# Designing a minibinder against a putative helix-turn-helix regulator

The target is a putative HTH-type transcriptional regulator from unclassified Candidatus Omnitrophota, possibly just one domain of it. The site considered here brings together the target's N-terminal region and a stretch near its C-terminus.

Target sequence: MSKPSIDPRILERAAKTLKALAHPDRLRIVEELRSRERAVGELTEKLGLAQAIVSKHLAQLKRAGVLESRTDANFRYYSLANPRGMEILNCIKKSCPGGK

Starting binder, 66 residues: SLFEFFSPEGREEFARLMYAIAIAAAARPILSREELRRLKERIVSKQKNPEVREIGEILFDKVLDD

This is the structural model for those sequences.
Amino acid sequence: MSKPSIDPRILERAAKTLKALAHPDRLRIVEELRSRERAVGELTEKLGLAQAIVSKHLAQLKRAGVLESRTDANFRYYSLANPRGMEILNCIKKSCPGGK
Amino acid sequence: SLFEFFSPEGREEFARLMYAIAIAAAARPILSREELRRLKERIVSKQKNPEVREIGEILFDKVLDD
Repeated sequence: MSKPSIDPRILERAAKTLKALAHPDRLRIVEELRSRERAVGELTEKLGLAQAIVSKHLAQLKRAGVLESRTDANFRYYSLANPRGMEILNCIKKSCPGGK
Repeated sequence: SLFEFFSPEGREEFARLMYAIAIAAAARPILSREELRRLKERIVSKQKNPEVREIGEILFDKVLDD
């Protein structure tokens, strides 16, 4: 069995990131955060999902290092933790036929 | 990050691969096992960089086959 040429810890990190992104609603959340940070209520409204569901998705994405959060007054805001890494994903999306 | 392992051209190819794998995984509940196998071949086999293909195969399996 051939071993990969890169550090297994880095592969494991990549796999966790991919699993966190591997959900239609979590991909939609990332798309909505490309332009700016957003509060949980705003994301709930845009996705049309129950707040508990959106909050669970946000926690999963944050735990995986995709998102970060900050609290301002009584609102929690989420943003992309590495916008430059996500810009590369944007490039790939635009290159796909049909933009799906 | 994984981007440190690749040349600039390899990084772009790898980023495309990661997005394709994430989309496949998001679609997993509606794919048959045979469709998934064929999709893996189409996504991974088309990568030009051998290291990207090798890593792509490992990541696809880790994400979609557990």

Every structure and binding effect described here comes from computer prediction, and none is measured. Each mutant is built on and compared with the best design so far, called the parent sequence. The first parent is the starting binder, which the model cannot place reliably on the target.

## The binder's first helix

How do R16Y, A22G and A26V together affect binding? Unfavourably: predicted binding suffers. All three swaps lie in helix 1, but neither parent nor mutant docks convincingly, so no contacts explain the difference.

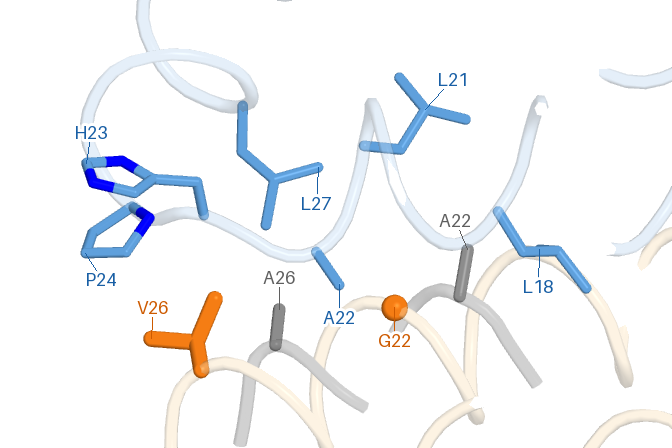
The A26V and A22G swaps near target Leu18, Ala22 and His23, with old side chains in gray, new ones in orange and target residues in blue. Each close-up shows one of several predicted models, with close polar atoms joined by dashes; a bond that most other predictions lack is treated as absent in the text.

What is the expected outcome of M18F? Probably much improved binding. With methionine in this helix 1 position there is no dependable complex, whereas Phe18 settles against target Thr17, Leu18 and Ile88. A rigid, nonpolar ring plausibly suits this largely hydrophobic patch better than a flexible chain. This mutant becomes the parent sequence.

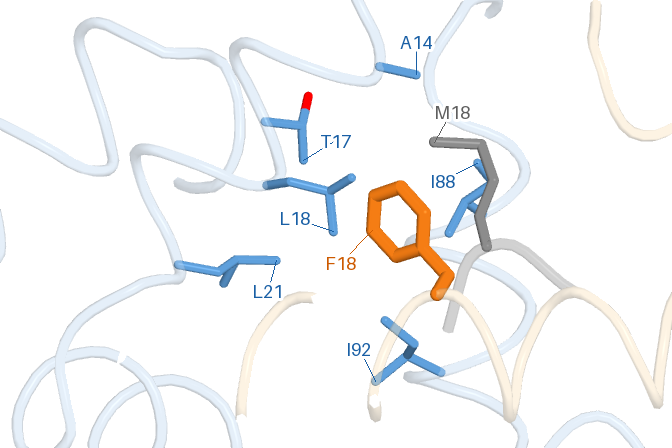
The M18F swap with target Thr17, Leu18, Leu21 and Ile88.

## The binder's third helix

What is the binding outcome of I58E? A predicted reduction. Binder Ile58 only grazes target Leu11. Glutamate lies against it more fully, and binder Lys62 and Tyr19 gain contacts with target Leu11 and Cys96, respectively. Extra contact need not help, perhaps because here it puts a charge beside a hydrophobic side chain.

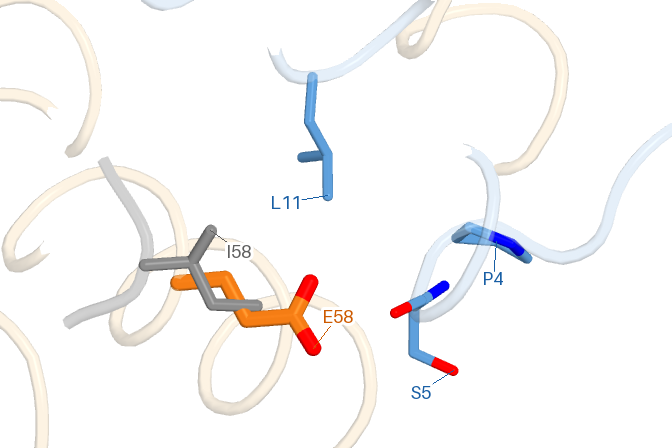
The I58E swap with target Pro4, Ser5 and Leu11.

Would a mutant with E54K, L59K, K62W and V63I bind better or worse than the parent sequence? Far worse, the model predicts, and it no longer docks reliably. In the parent, Glu54 touches target Lys3 and Pro4, while Leu59, Lys62 and Val63 together cover target Leu11, Ala14, Ala15, Leu18 and Lys19. A lysine on that mostly nonpolar surface is a likely culprit, though the four swaps cannot be separated.

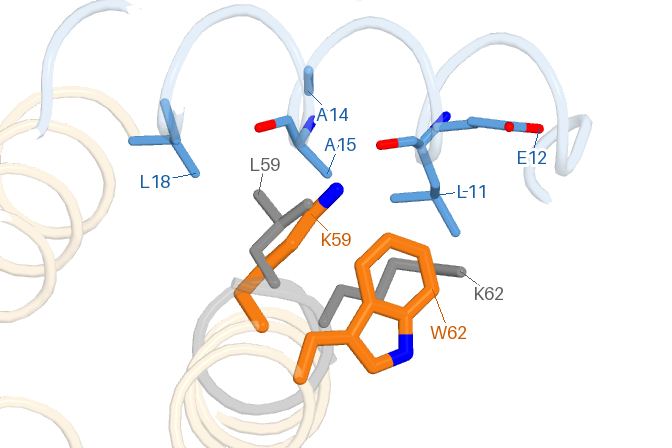
L59K and K62W laid onto the earlier design's pose, with target Leu11, Ala14, Ala15 and Leu18.

## Around target Leu18

Suppose F18R were present: would the binder become poorer? Yes, much poorer in the prediction. The ring that rests on target Thr17, Leu18 and Ile88 is gone, and no trustworthy pose remains. The patch probably cannot repay the cost of burying arginine's charge.

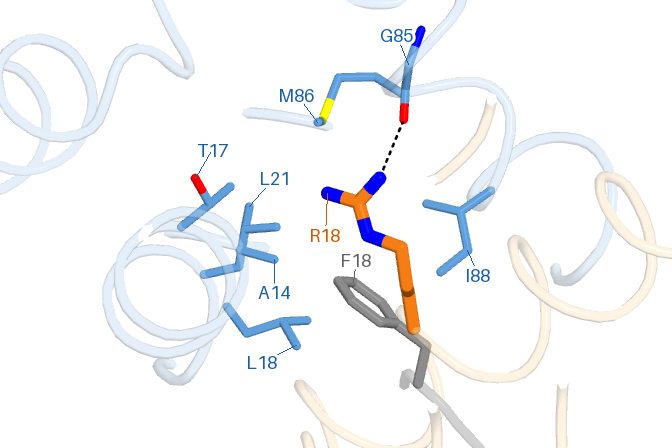
The F18R swap with target Thr17, Leu18 and Ile88.

What effect does V63L have? A strongly unfavourable one: modelled binding falls sharply. Binder Val63 meets target Ala15, Leu18 and Lys19, but leucine keeps only the last two. Binder Ala25 also loses touch with target Ala22. The longer side chain may shift how the helices sit, so staying hydrophobic is not enough.

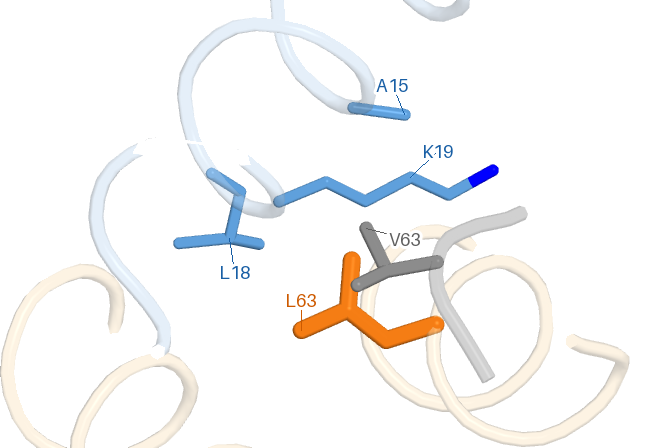
The V63L swap with target Ala15, Leu18 and Lys19.

What should we expect from F3Y, F5Y, F18Y and I23V? Probably diminished binding. Binder Tyr18 forms a hydrogen bond to the backbone of target Ala14 and keeps Leu18, but gives up Thr17 and Ile88. In the binder's N-terminal loop, position 3 loses target Glu87 and position 5 loses target Pro4. Val23, like the isoleucine it replaces, just brushes target Leu27. The new bond may not offset the lost packing, but no swap is isolated.

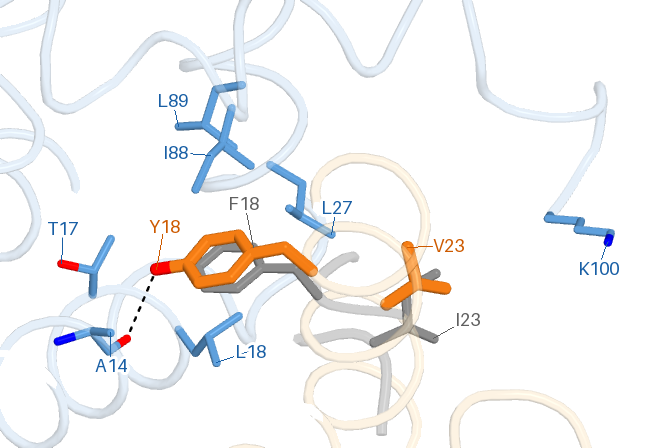
F18Y and I23V with target Ala14, Thr17, Leu18, Leu27 and Ile88.

## Around target Ile88 and Ile92

What comes of F3M, A15S and E51D? A predicted improvement. Binder Met3 keeps the contact with target Ile88 while dropping Glu87. Ser15 in helix 1 adds target Ile88 to alanine's contact with Cys91. In helix 3, Glu51 has no lasting partner, but the shorter Asp51 forms a salt bridge with target Lys3. Any of these could contribute, and all three enter the parent sequence.

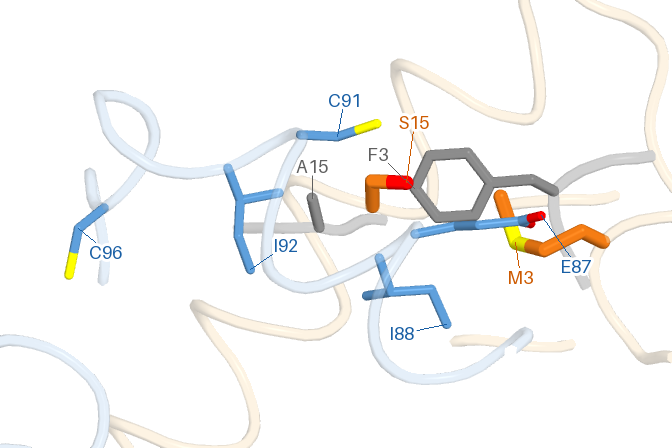
F3M and A15S with target Glu87, Ile88 and Cys91.

Would F18I, I21Y and L39Q leave binding better or worse? Much worse, by prediction, with no settled pose. In the parent sequence, Phe18 and Ile21 both lean on target Leu18, while Leu39 in helix 2 makes no regular target contact. Branched isoleucine may not cover the same area as the ring, or tyrosine may crowd the patch.

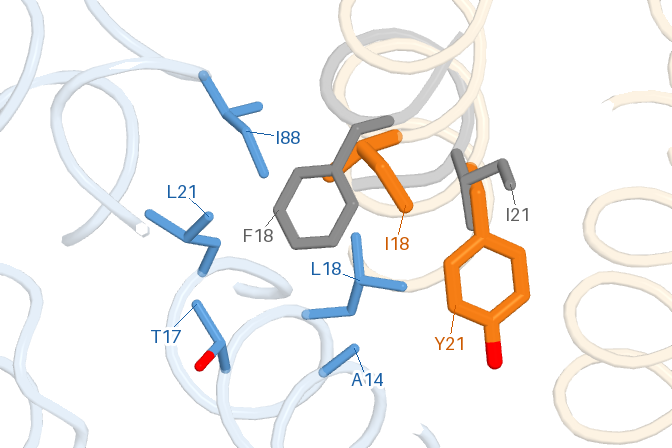
F18I and I21Y laid onto the earlier design's pose, with target Thr17, Leu18 and Ile88.

Suppose the swaps were F18I, Y19F, L31P and L36V: would this be a poorer binder? Yes, it is predicted to be far poorer, and its placement becomes uncertain. Besides losing the ring at position 18, it lacks the hydroxyl through which binder Tyr19 bonds to target Glu31. Binder Leu31 and Leu36 have no steady target partners, though changing them could disturb the fold. F18I recurs here but is never tested alone.

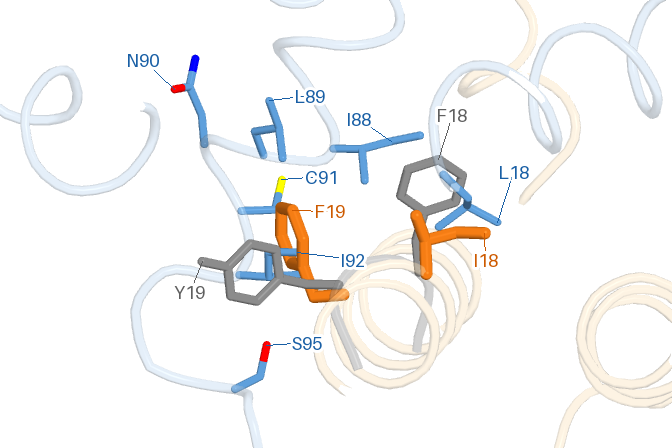
Y19F and F18I laid onto the earlier design's pose, with target Leu18, Ile88, Leu89 and Ile92.

## Across the binding face

How does binding respond to L2H, L59W and K62R? Very unfavourably: predicted binding drops steeply and the pose is no longer reliable. In the parent sequence, Leu2 lies on target Ile6 and Ile10, Leu59 sits among target Leu11, Ala14, Ala15 and Leu18, and Lys62 forms a salt bridge with target Glu12. Arginine keeps the charge, so polar histidine and bulky tryptophan seem likelier causes.

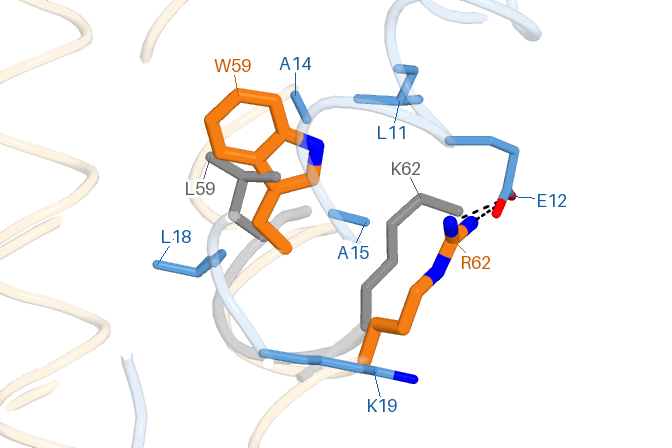
L59W and K62R with target Leu11, Glu12, Ala15 and Leu18.

What is expected of Y19W, A26Y, R42K and E54Y? Probably weaker binding. Binder Trp19 keeps target Ile92 and reaches Leu27 and Cys96, but loses Leu89 and the hydrogen bond to Glu31. Tyr26 adds target Pro24, Tyr54 skims target Lys3 and Pro4, and position 42 still has no steady contact. Binder Phe18 gains target Leu21, while binder Ala25 loses target Ala22. The missing hydrogen bond is one possible cause among several.

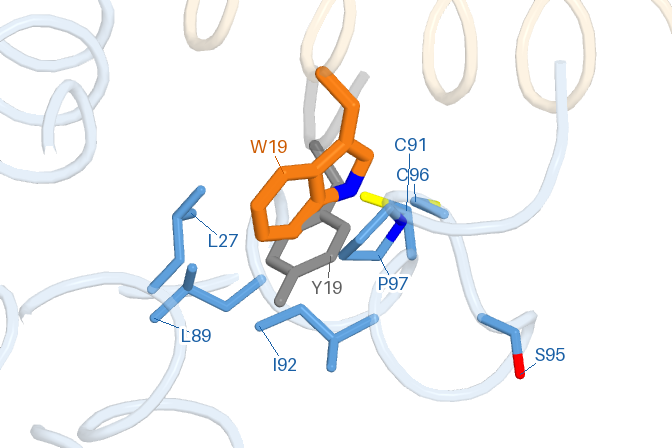
The Y19W swap with target Leu27, Leu89, Ile92 and Cys96.

What is the outcome of F5Y alone? No meaningful shift in predicted binding. Either ring in this loop position rests on target Lys3 and Ile6, and the hydroxyl finds no partner. Binder Tyr19 picks up target Cys96 without evident benefit, and the parent sequence keeps Phe5.

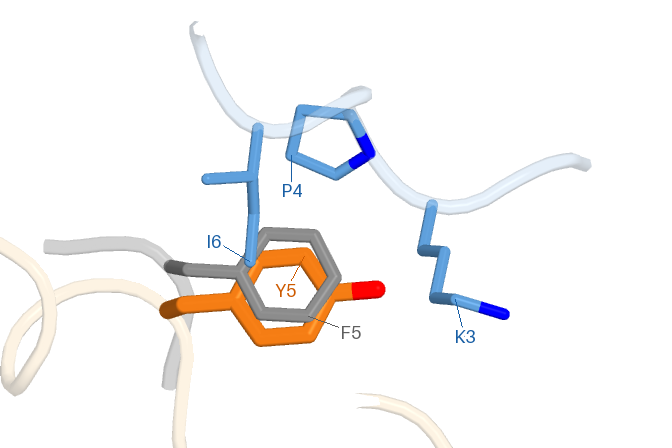
The F5Y swap with target Lys3, Pro4 and Ile6.

Would the L59S mutant bind better or worse? Far worse than the parent sequence, the model suggests, with no credible pose. Small, polar serine probably cannot fill leucine's place among target Leu11, Ala14, Ala15 and Leu18. The mutants containing lysine or tryptophan here also fit a need for a medium-sized hydrophobic side chain.

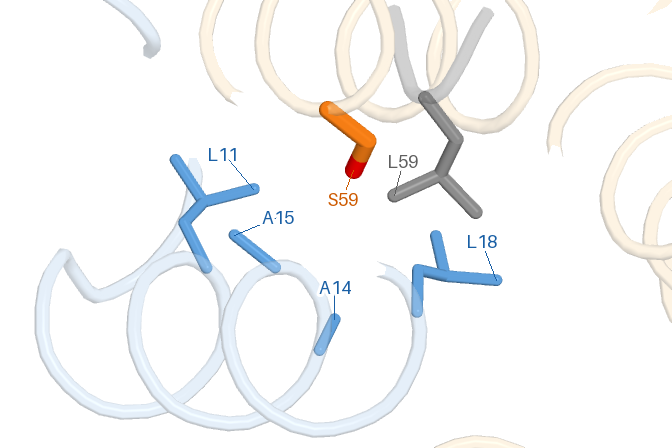
The L59S swap with target Leu11, Ala14, Ala15 and Leu18.

## Helix 1 and the N-terminal loop

Suppose Y19P were present: would binding be poorer? Yes, it is predicted to weaken. Binder Tyr19 bonds to target Glu31 and lies against Leu89 and Ile92, whereas proline touches only target Ile88 and may also strain helix 1. A new contact between binder Phe5 and target Ile10 apparently does not compensate.

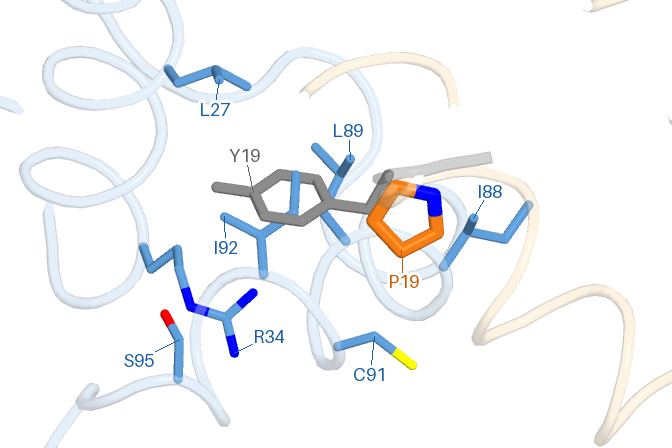
The Y19P swap with target Ile88, Leu89 and Ile92.

What effect do E4D, F5Y, A25G and E54R have together? A favourable one: predicted binding improves. Binder Tyr5 stays on target Ile6 and now makes a backbone hydrogen bond with Lys3 and another bond to the backbone of Ser5. Gly25 hardly reaches target Ala22, which alanine rests against, and positions 4 and 54 have no steady contact before or after.

Elsewhere, binder Ala26 gains target Pro24, Arg28 bonds to the backbone of target Ala22, and Asp66 meets target Lys19. Binder Ile55 loses target Leu11, and Val63 loses target Ala15 and Lys19. Since F5Y alone changes little, the gain seems to need at least one of its companions. All four swaps are kept.

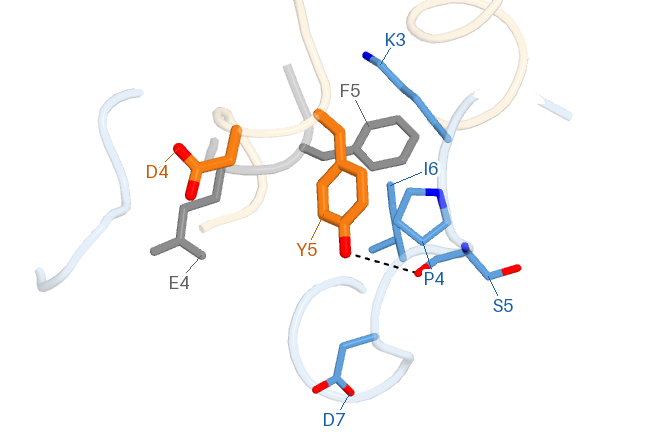
F5Y and E4D with target Lys3, Pro4, Ser5 and Ile6.

## What this target wants

That last mutant is the best design overall, with a confidently modelled interface and far better predicted binding than the start. It carries F3M, E4D, F5Y, A15S, M18F, A25G, E51D and E54R.

Final binder: SLMDYFSPEGREEFSRLFYAIAIAGAARPILSREELRRLKERIVSKQKNPDVRRIGEILFDKVLDD

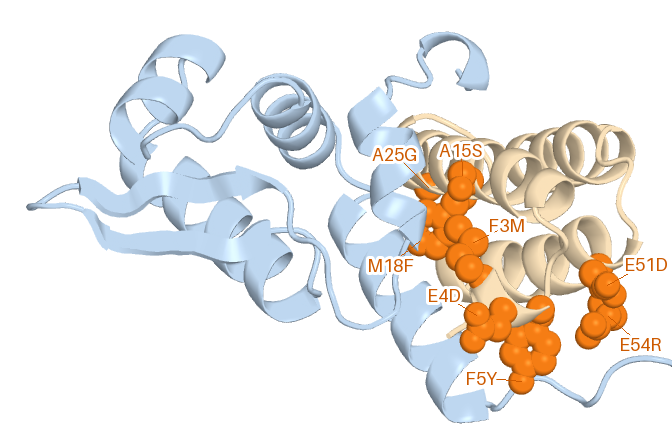
The final complex, with the target in pale blue, the binder in pale orange and side chains that differ from the start as orange spheres.

The predictions favor a hydrophobic centre built around target Leu18. Single swaps support phenylalanine at binder position 18, against target Thr17, Leu18 and Ile88, and leucine at 59, against target Leu11, Ala14, Ala15 and Leu18. They also favor compact valine over leucine at 63. At binder position 19, tyrosine does best, pairing nonpolar contact at target Ile92 with a hydrogen bond to Glu31.

Around this centre, the best model lays binder Leu2 and Tyr5 on target Ile6, and Met3 on target Ile88. It also pairs binder Asp51, Lys62 and Asp66 with the oppositely charged target Lys3, Glu12 and Lys19, although the separate value of these contacts is untested.

The predictions argue against charge at binder positions 18 and 58, a small polar residue at 59 and proline at 19. They favor side chains that match the shape and polarity of each patch over ones that merely add contacts.